# Nanobody variants against an actinomycete acyl carrier protein

The surface covered by this nanobody was a helical stretch of an acyl carrier protein from Actinomycetes, together with the loop that follows it. Leucines, glutamates and small residues lined the helical part, and the loop mixed hydrophobic and acidic side chains.

Target sequence: MTSSAVPSPADVRSRTRDALRQRLGPLDTVPDETPLPDALGPRYDSLTALECIGLVEAEFGIEVDFIEHDVRHAFRSIAAITGFVHDLLEDQASLRAHR

Starting nanobody (VHH, 126 residues): EVQLVESGGGLVQPGGSLRLSCAASGFTLDSSYYIHWVRRAPGKGEELVARINLGSGRTYYADSVKGRFTISADISKNTAYLQMNSLRVEDTAVYYCARVPINPAGLPPGTPIFHWGQGTLVTVSS

Predicted structure:
Amino acid sequence: MTSSAVPSPADVRSRTRDALRQRLGPLDTVPDETPLPDALGPRYDSLTALECIGLVEAEFGIEVDFIEHDVRHAFRSIAAITGFVHDLLEDQASLRAHR
Amino acid sequence: EVQLVESGGGLVQPGGSLRLSCAASGFTLDSSYYIHWVRRAPGKGEELVARINLGSGRTYYADSVKGRFTISADISKNTAYLQMNSLRVEDTAVYYCARVPINPAGLPPGTPIFHWGQGTLVTVSS
Repeated sequence: MTSSAVPSPADVRSRTRDALRQRLGPLDTVPDETPLPDALGPRYDSLTALECIGLVEAEFGIEVDFIEHDVRHAFRSIAAITGFVHDLLEDQASLRAHR
Repeated sequence: EVQLVESGGGLVQPGGSLRLSCAASGFTLDSSYYIHWVRRAPGKGEELVARINLGSGRTYYADSVKGRFTISADISKNTAYLQMNSLRVEDTAVYYCARVPINPAGLPPGTPIFHWGQGTLVTVSS
């Protein structure tokens, strides 16, 4: 049995929000585009951001070299995370299908 | 109690080497975990320097340290290491290790997933 379907962007968004809730608590009032430090204030520091990256990695089973300065920028908001994860999963699925 | 204690920091001249240790207690370093090394330099945010997947052995390094730093673990000593060679002034920072479960499923909401050490200071100066 293979997991060949790539989740839709909407599914990635929903799962991202669920994963982040484990660390950040309810996110119902946090817009997708709002930078997480702005939405959550001083309770969202750099160490919390690293924990959130780990939660997203675990949720989607990804472990590529996306933890860098540019990757931290890509993880600045729910929308940014959703796009980054969706693109990564599409790339991985493309490589598996190409043979 | 889960604890991580960093050691091995200090003052070193540019071009020098240090080995940082991250001694774990209250749990066993095993295939269930990543170990991260994160640094906080003056005037900068936190930077993930290196990590190792203890299950697969796969490592990651920040571009700024690739080729100079090596992360490793000795399971028999319940300790992770960061070997830092060819040190530069820019490497001056407090260095932290963290335990990160590879699969955190089932934890209650709001439960911390990372367990952090207290940090060890590395100063690179002539």

Every structure and outcome here was a computed view of the interface, and none came from an experiment. Residues were numbered sequentially along each chain, without an antibody numbering scheme. Each trial was built on the running best and compared with it, beginning with the starting design.

## Trial 1: R51H

R51H, in the binder's CDR2, was predicted to be deleterious. Arg51 had formed a salt bridge with Glu57 on the target helix, and with histidine the nanobody could not be placed reliably. Histidine is shorter and mostly uncharged, so it probably could not replace that pairing.

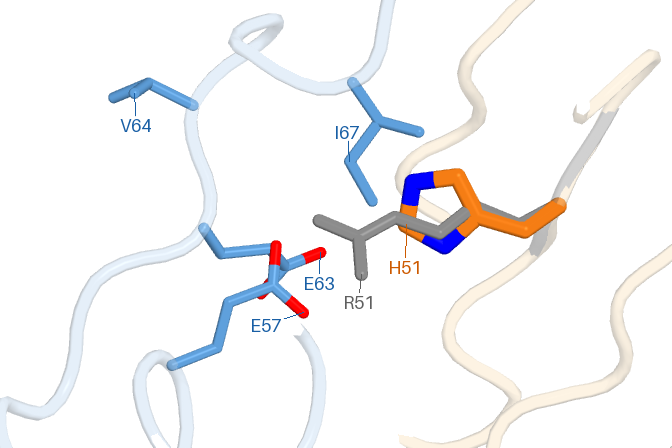
R51H laid onto the earlier design's pose, with the old side chain gray, the new one orange, and target Glu57, Glu63, Val64 and Ile67 blue. In every panel, a dashed line is a polar contact in that particular model; the discussion ignores those that don't recur across predictions.

## Trial 2: R51E

Predicted affinity fell with R51E. The mutation reversed the charge that had paired with target Glu57, and no dependable binding geometry emerged. Repulsion from this acidic part of the target was a plausible cause.

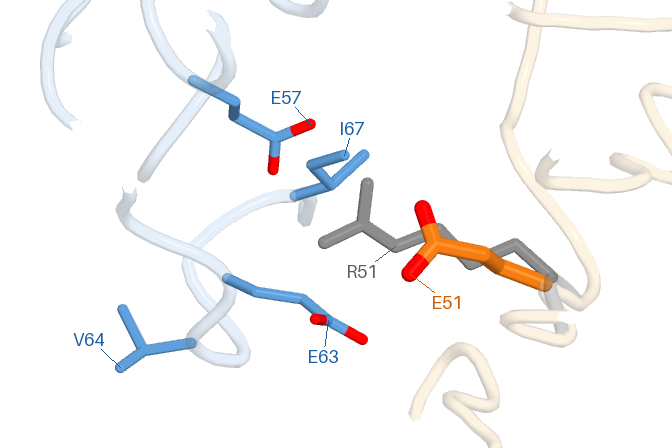
R51E laid onto the earlier design's pose, near target Glu57, Glu63, Val64 and Ile67.

## Trial 3: R51K and I102V

Combining R51K with I102V in CDR3 was predicted to be deleterious. Binder Ile102 had only grazed target Ala58, whereas Arg51 had held the salt bridge. Both substitutions were conservative, yet the modelled complex became uncertain. Lysine's shorter reach may have mattered, but the two mutations were not separated. The starting design remained the running best.

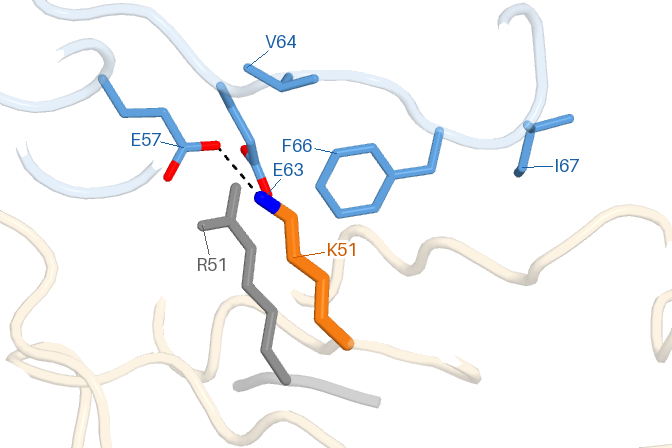
R51K beside target Glu57, Glu63, Val64, Phe66 and Ile67.

## Trial 4: V100F

Predicted affinity rose sharply with V100F in CDR3. Valine had made no consistent contact, while phenylalanine packed against target Leu50, Glu51 and Gly54. Binder Phe114 also exchanged its contact with target Leu50 for one with Leu55. Glycine leaves a shallow hollow on a helix surface, and the flat ring probably covered a space that valine could not reach. V100F was carried forward.

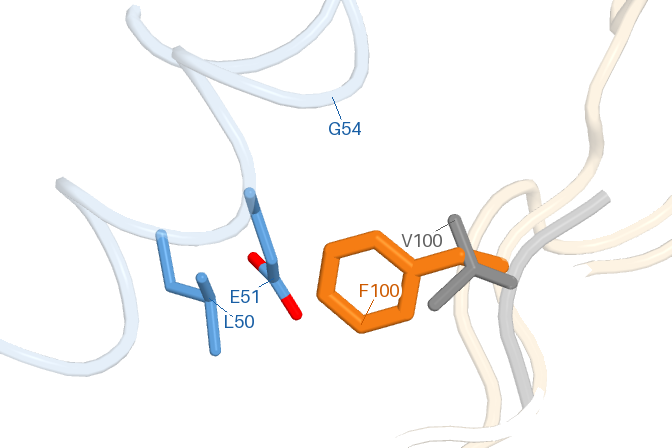
V100F with target Leu50, Glu51 and Gly54.

## Trial 5: I113L

The CDR3 mutation I113L lowered predicted affinity. Leucine rested on target Leu55 just as isoleucine had, but contacts disappeared elsewhere: binder Tyr34 lost a hydrogen bond to target Glu63, and binder Phe100 and Phe114 lost their packing on target Glu51 and Leu55, respectively. The different branching may have shifted how the neighbouring rings sat on the helix.

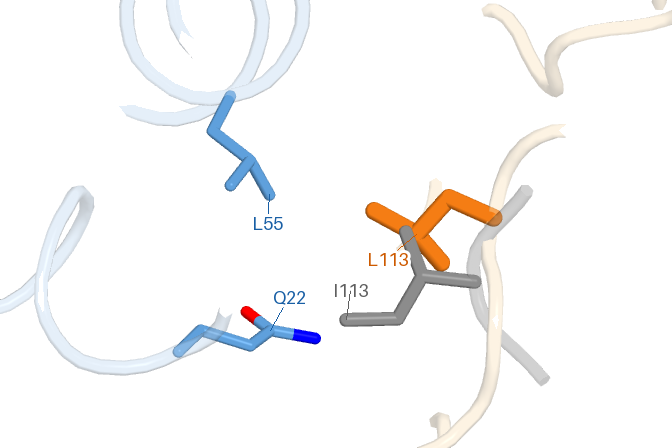
I113L with target Gln22 and Leu55.

## Trial 6: Y34A and R51K

Y34A in CDR1, made together with R51K, was predicted to be deleterious. Alanine gave up the tyrosine's packing and hydrogen bond with target Glu63. Lysine kept the salt bridge to target Glu57 and the contact with Phe66, but lacked arginine's hydrogen bond to the Val64 backbone.

New contacts from binder Ser56, Lys66 and Pro104 to target Glu63, Ile67 and Leu55, respectively, did not compensate. Arginine's broad guanidinium group can serve several partners more readily than lysine's amine, although either mutation could have caused the decline.

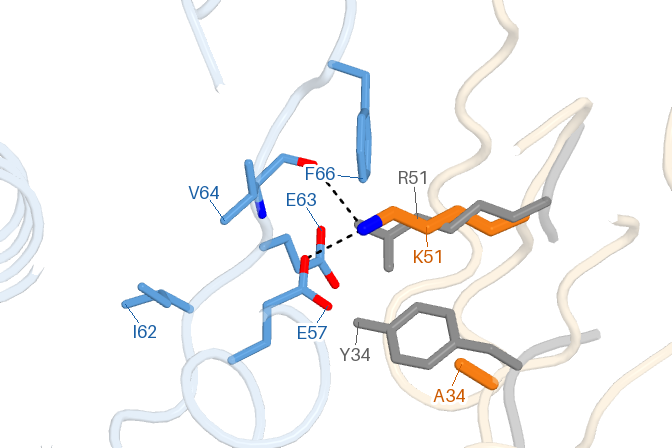
R51K and Y34A among target Glu57, Ile62, Glu63, Val64 and Phe66.

## Trial 7: F100I

With F100I, predicted affinity fell. The ring's contacts with target Leu50, Glu51 and Gly54 vanished, and isoleucine found no lasting replacement. Like valine before it, this branched aliphatic side chain appeared too short to reach the helix.

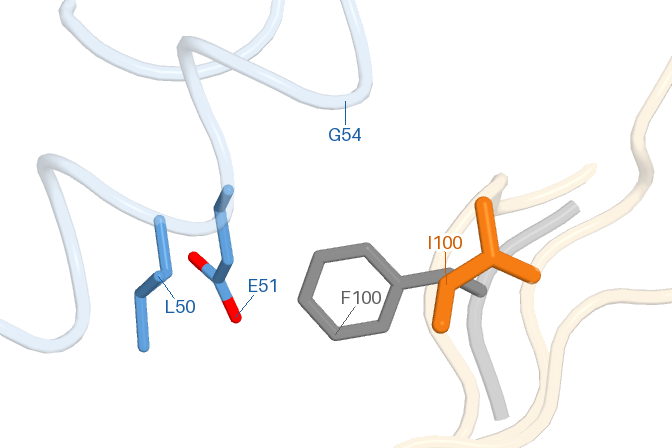
F100I opposite target Leu50, Glu51 and Gly54.

## Trial 8: I113E

I113E was predicted to be beneficial and joined V100F in the running best. Isoleucine had lain against target Leu55, whereas glutamate made no persistent contact and binder Pro112 met Leu55 instead. The hydrogen bond from binder Tyr34 to target Glu63 was lost. These changes did not clearly explain the gain, though a polar residue facing solvent may have let CDR3 settle more favorably than isoleucine or leucine did.

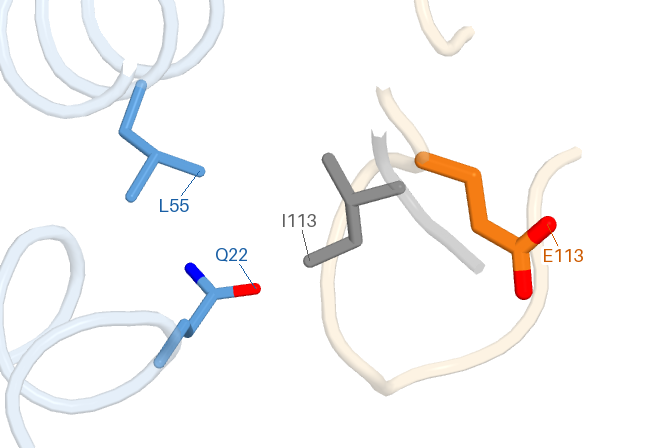
I113E with target Gln22 and Leu55.

## Trial 9: R51S and G110N

Predicted affinity dropped steeply when R51S was paired with G110N in CDR3. Binder Gly110 had no regular partner on the target, while Arg51 had engaged target Glu57, Val64 and Phe66. The variant had no convincing placement. Serine lacks arginine's charge and length, but replacing a flexible glycine could also have disturbed CDR3.

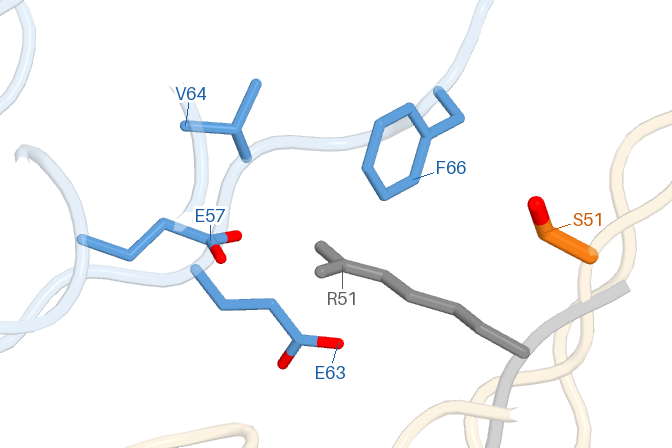
R51S near target Glu57, Glu63, Val64 and Phe66.

## Trial 10: F100W

F100W was predicted to be deleterious. Tryptophan covered target Leu50, Glu51 and Gly54, as phenylalanine had, while binder Val38 replaced His36 against target Leu50. Such similar contacts left the outcome largely unexplained. The larger ring may have fitted the shallow site less comfortably.

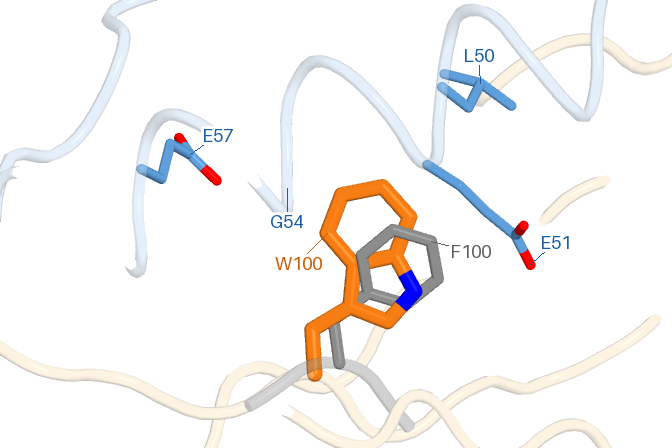
F100W with target Leu50, Glu51, Gly54 and Glu57.

## Trial 11: I102F

The CDR3 mutation I102F was predicted to be neutral and was not kept. Isoleucine had no stable contact in the running best, and phenylalanine only brushed target Glu63. Binder Glu46 gained a hydrogen bond to target Ser46 and binder Pro101 met target Ala58, but binder Phe100 lost contact with target Gly54. These shifts may have cancelled out.

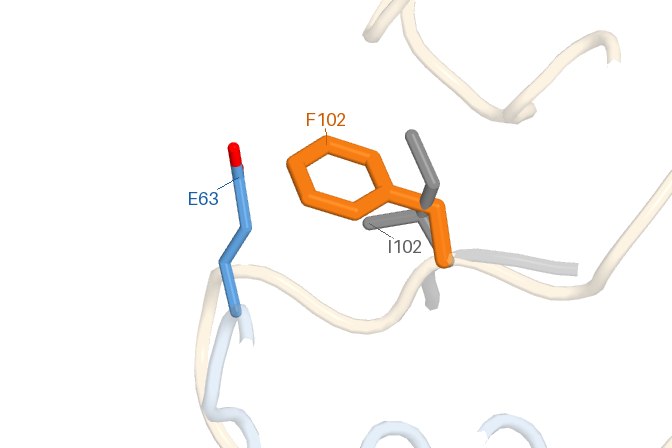
I102F beside target Glu63.

## Trial 12: F114N

F114N in CDR3 caused a large fall in predicted affinity. Phenylalanine had spanned target Glu51, Gly54 and Leu55, whereas asparagine scarcely reached Glu51. Binder Trp116 gained packing on that glutamate, but binder Pro112 came away from target Leu55. A small polar amide seemed a poor substitute for a ring on this partly hydrophobic face.

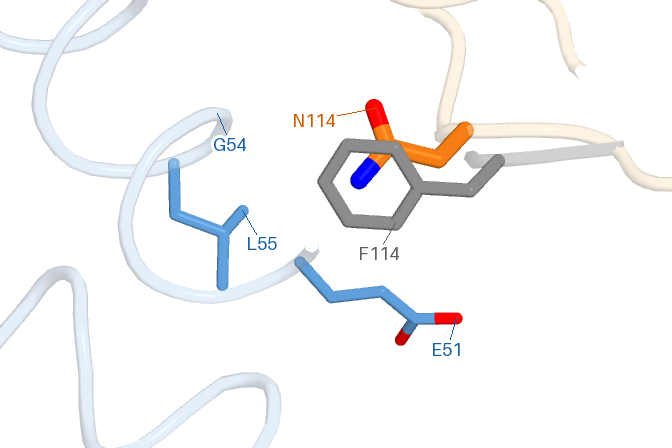
F114N with target Glu51, Gly54 and Leu55.

## Trial 13: R51L and N53R

The CDR2 pair R51L and N53R was predicted to be strongly deleterious. It replaced both the arginine that engaged target Glu57, Val64 and Phe66 and the asparagine that hydrogen-bonded to target Glu63. No trustworthy complex resulted. An arginine two positions along evidently did not rescue this variant, although the cost of each mutation remained unknown.

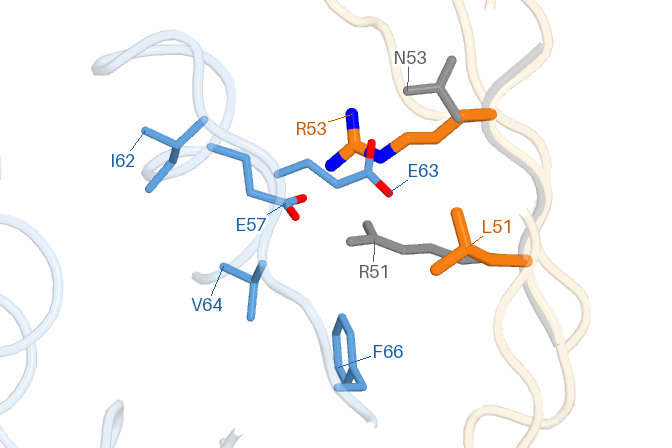
R51L and N53R laid onto the earlier design's pose, with target Glu57, Ile62, Glu63, Val64 and Phe66.

## Trial 14: F114H

Predicted affinity fell sharply with F114H. Phenylalanine had covered target Glu51, Gly54 and Leu55, but the histidine variant was too uncertainly placed for contacts to be assigned. Together with the asparagine result, this suggested that the site needed a nonpolar surface that a smaller, polar ring could not supply.

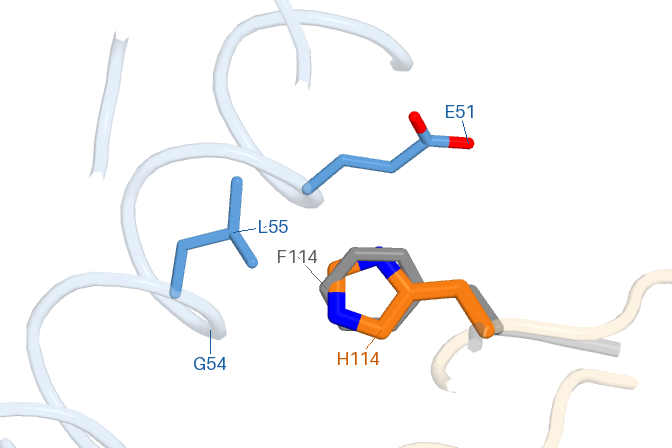
F114H facing target Glu51, Gly54 and Leu55.

## Trial 15: F100Y

F100Y was predicted to be highly deleterious. It added only a hydroxyl to the ring that had lain on target Leu50, Glu51 and Gly54, yet the nanobody no longer had a well-defined position. The hydroxyl may have been crowded or buried without a partner, though no reliable structure was available to check this.

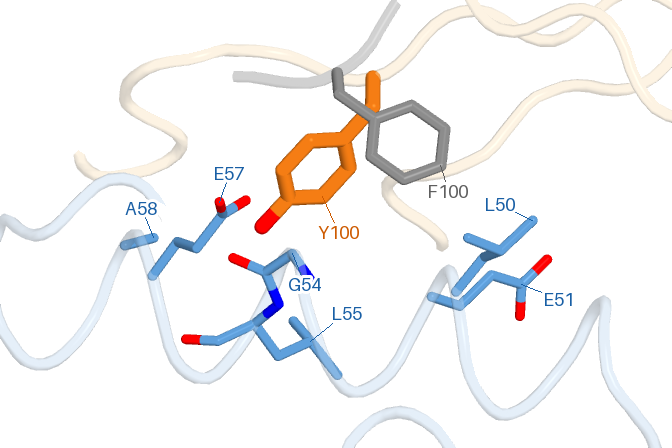
F100Y among target Leu50, Glu51, Gly54, Leu55, Glu57 and Ala58.

## Trial 16: Y34L and R51D

Y34L and R51D together greatly reduced predicted affinity. Binder Tyr34 had leaned on target Glu63, and Arg51 had linked target Glu57 with the loop at Val64 and Phe66. The variant gave no credible binding mode. As with R51E, an acid facing Glu57 was probably unfavorable, but losing the tyrosine may have contributed.

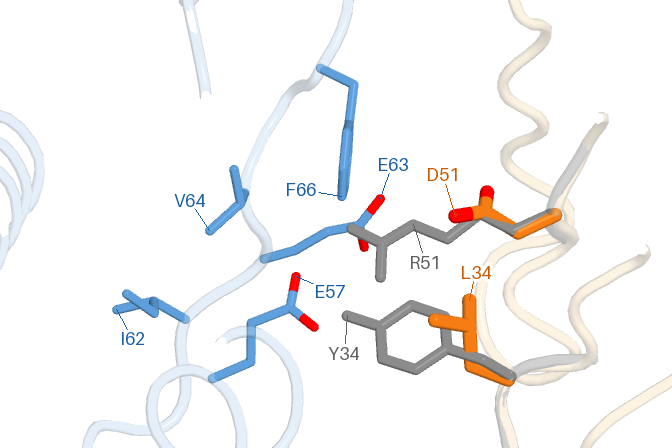
R51D and Y34L laid onto the earlier design's pose, with target Glu57, Ile62, Glu63, Val64 and Phe66.

## Trial 17: N103S and P104L

The adjacent CDR3 mutations N103S and P104L raised predicted affinity, and both were carried forward. Neither old residue had held a consistent contact in the running best. Ser103 only skimmed target Ala58, but Leu104 packed against target Leu55, Ala58 and Glu59 and formed a backbone-to-backbone hydrogen bond with Ala58. Binder Pro112 lost its contact with target Leu55.

Unlike proline, leucine offers a backbone NH and a projecting hydrophobic side chain. That plausibly suited the end of the helix, although the pair was only tried together.

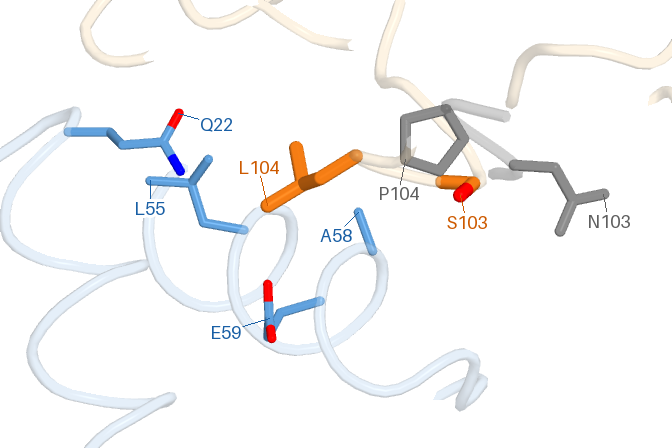
P104L and N103S with target Gln22, Leu55, Ala58 and Glu59.

## Trial 18: F114N

Repeated on the new running best, F114N was predicted to be deleterious. Packing on target Glu51, Gly54 and Leu55 again shrank to a marginal contact with Glu51, and binder Leu104 also lost target Leu55. The fall was smaller than in trial 12, perhaps because the remaining Leu104 contacts helped to support CDR3.

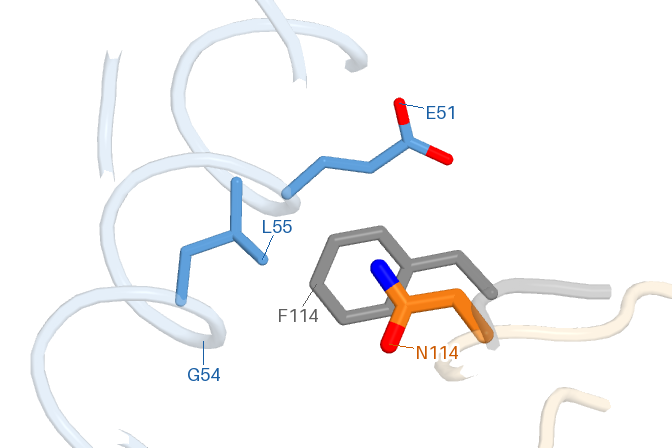
F114N beside target Glu51, Gly54 and Leu55.

## The final design

The best design overall came from trial 17 and carried V100F, N103S, P104L and I113E. Its predicted affinity was far above that of the start, and its interface was modelled with moderate confidence.

Final sequence: EVQLVESGGGLVQPGGSLRLSCAASGFTLDSSYYIHWVRRAPGKGEELVARINLGSGRTYYADSVKGRFTISADISKNTAYLQMNSLRVEDTAVYYCARFPISLAGLPPGTPEFHWGQGTLVTVSS

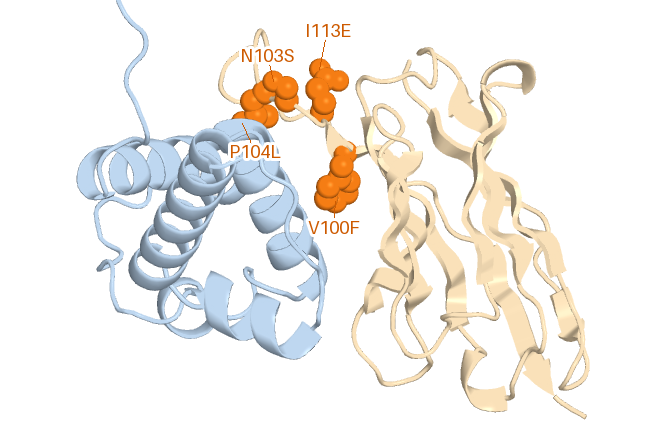
The whole final complex, with the target pale blue, the binder pale orange and the side chains that differ from the start as orange spheres.

## What the predictions favored

Along the target helix, the predictions favored nonpolar rings of the appropriate size. Binder Phe100 and Phe114 converged on target Glu51 and Gly54 and covered Leu50 and Leu55, respectively. Leu104, introduced with Ser103, extended the packing to target Ala58 and Glu59. At binder position 113, glutamate was preferred to isoleucine or leucine despite making no lasting contact. Framework Glu46 and Trp116 met the region around target Leu47, but were never varied.

Toward the target loop, the predictions favored arginine at binder position 51, which combined a salt bridge to target Glu57, a hydrogen bond to the Val64 backbone and packing on Phe66. Binder Tyr34, Asn53 and Arg58 surrounded target Glu63, and binder Leu48 and Tyr60 also touched Phe66, though their individual contributions were not isolated.

The changes to avoid were polar residues at binder position 114, and aliphatic, bulkier or hydroxyl-bearing substitutes for Phe100. Arg51 was best left in place, since every variant that replaced it, even with lysine, was predicted to bind less well.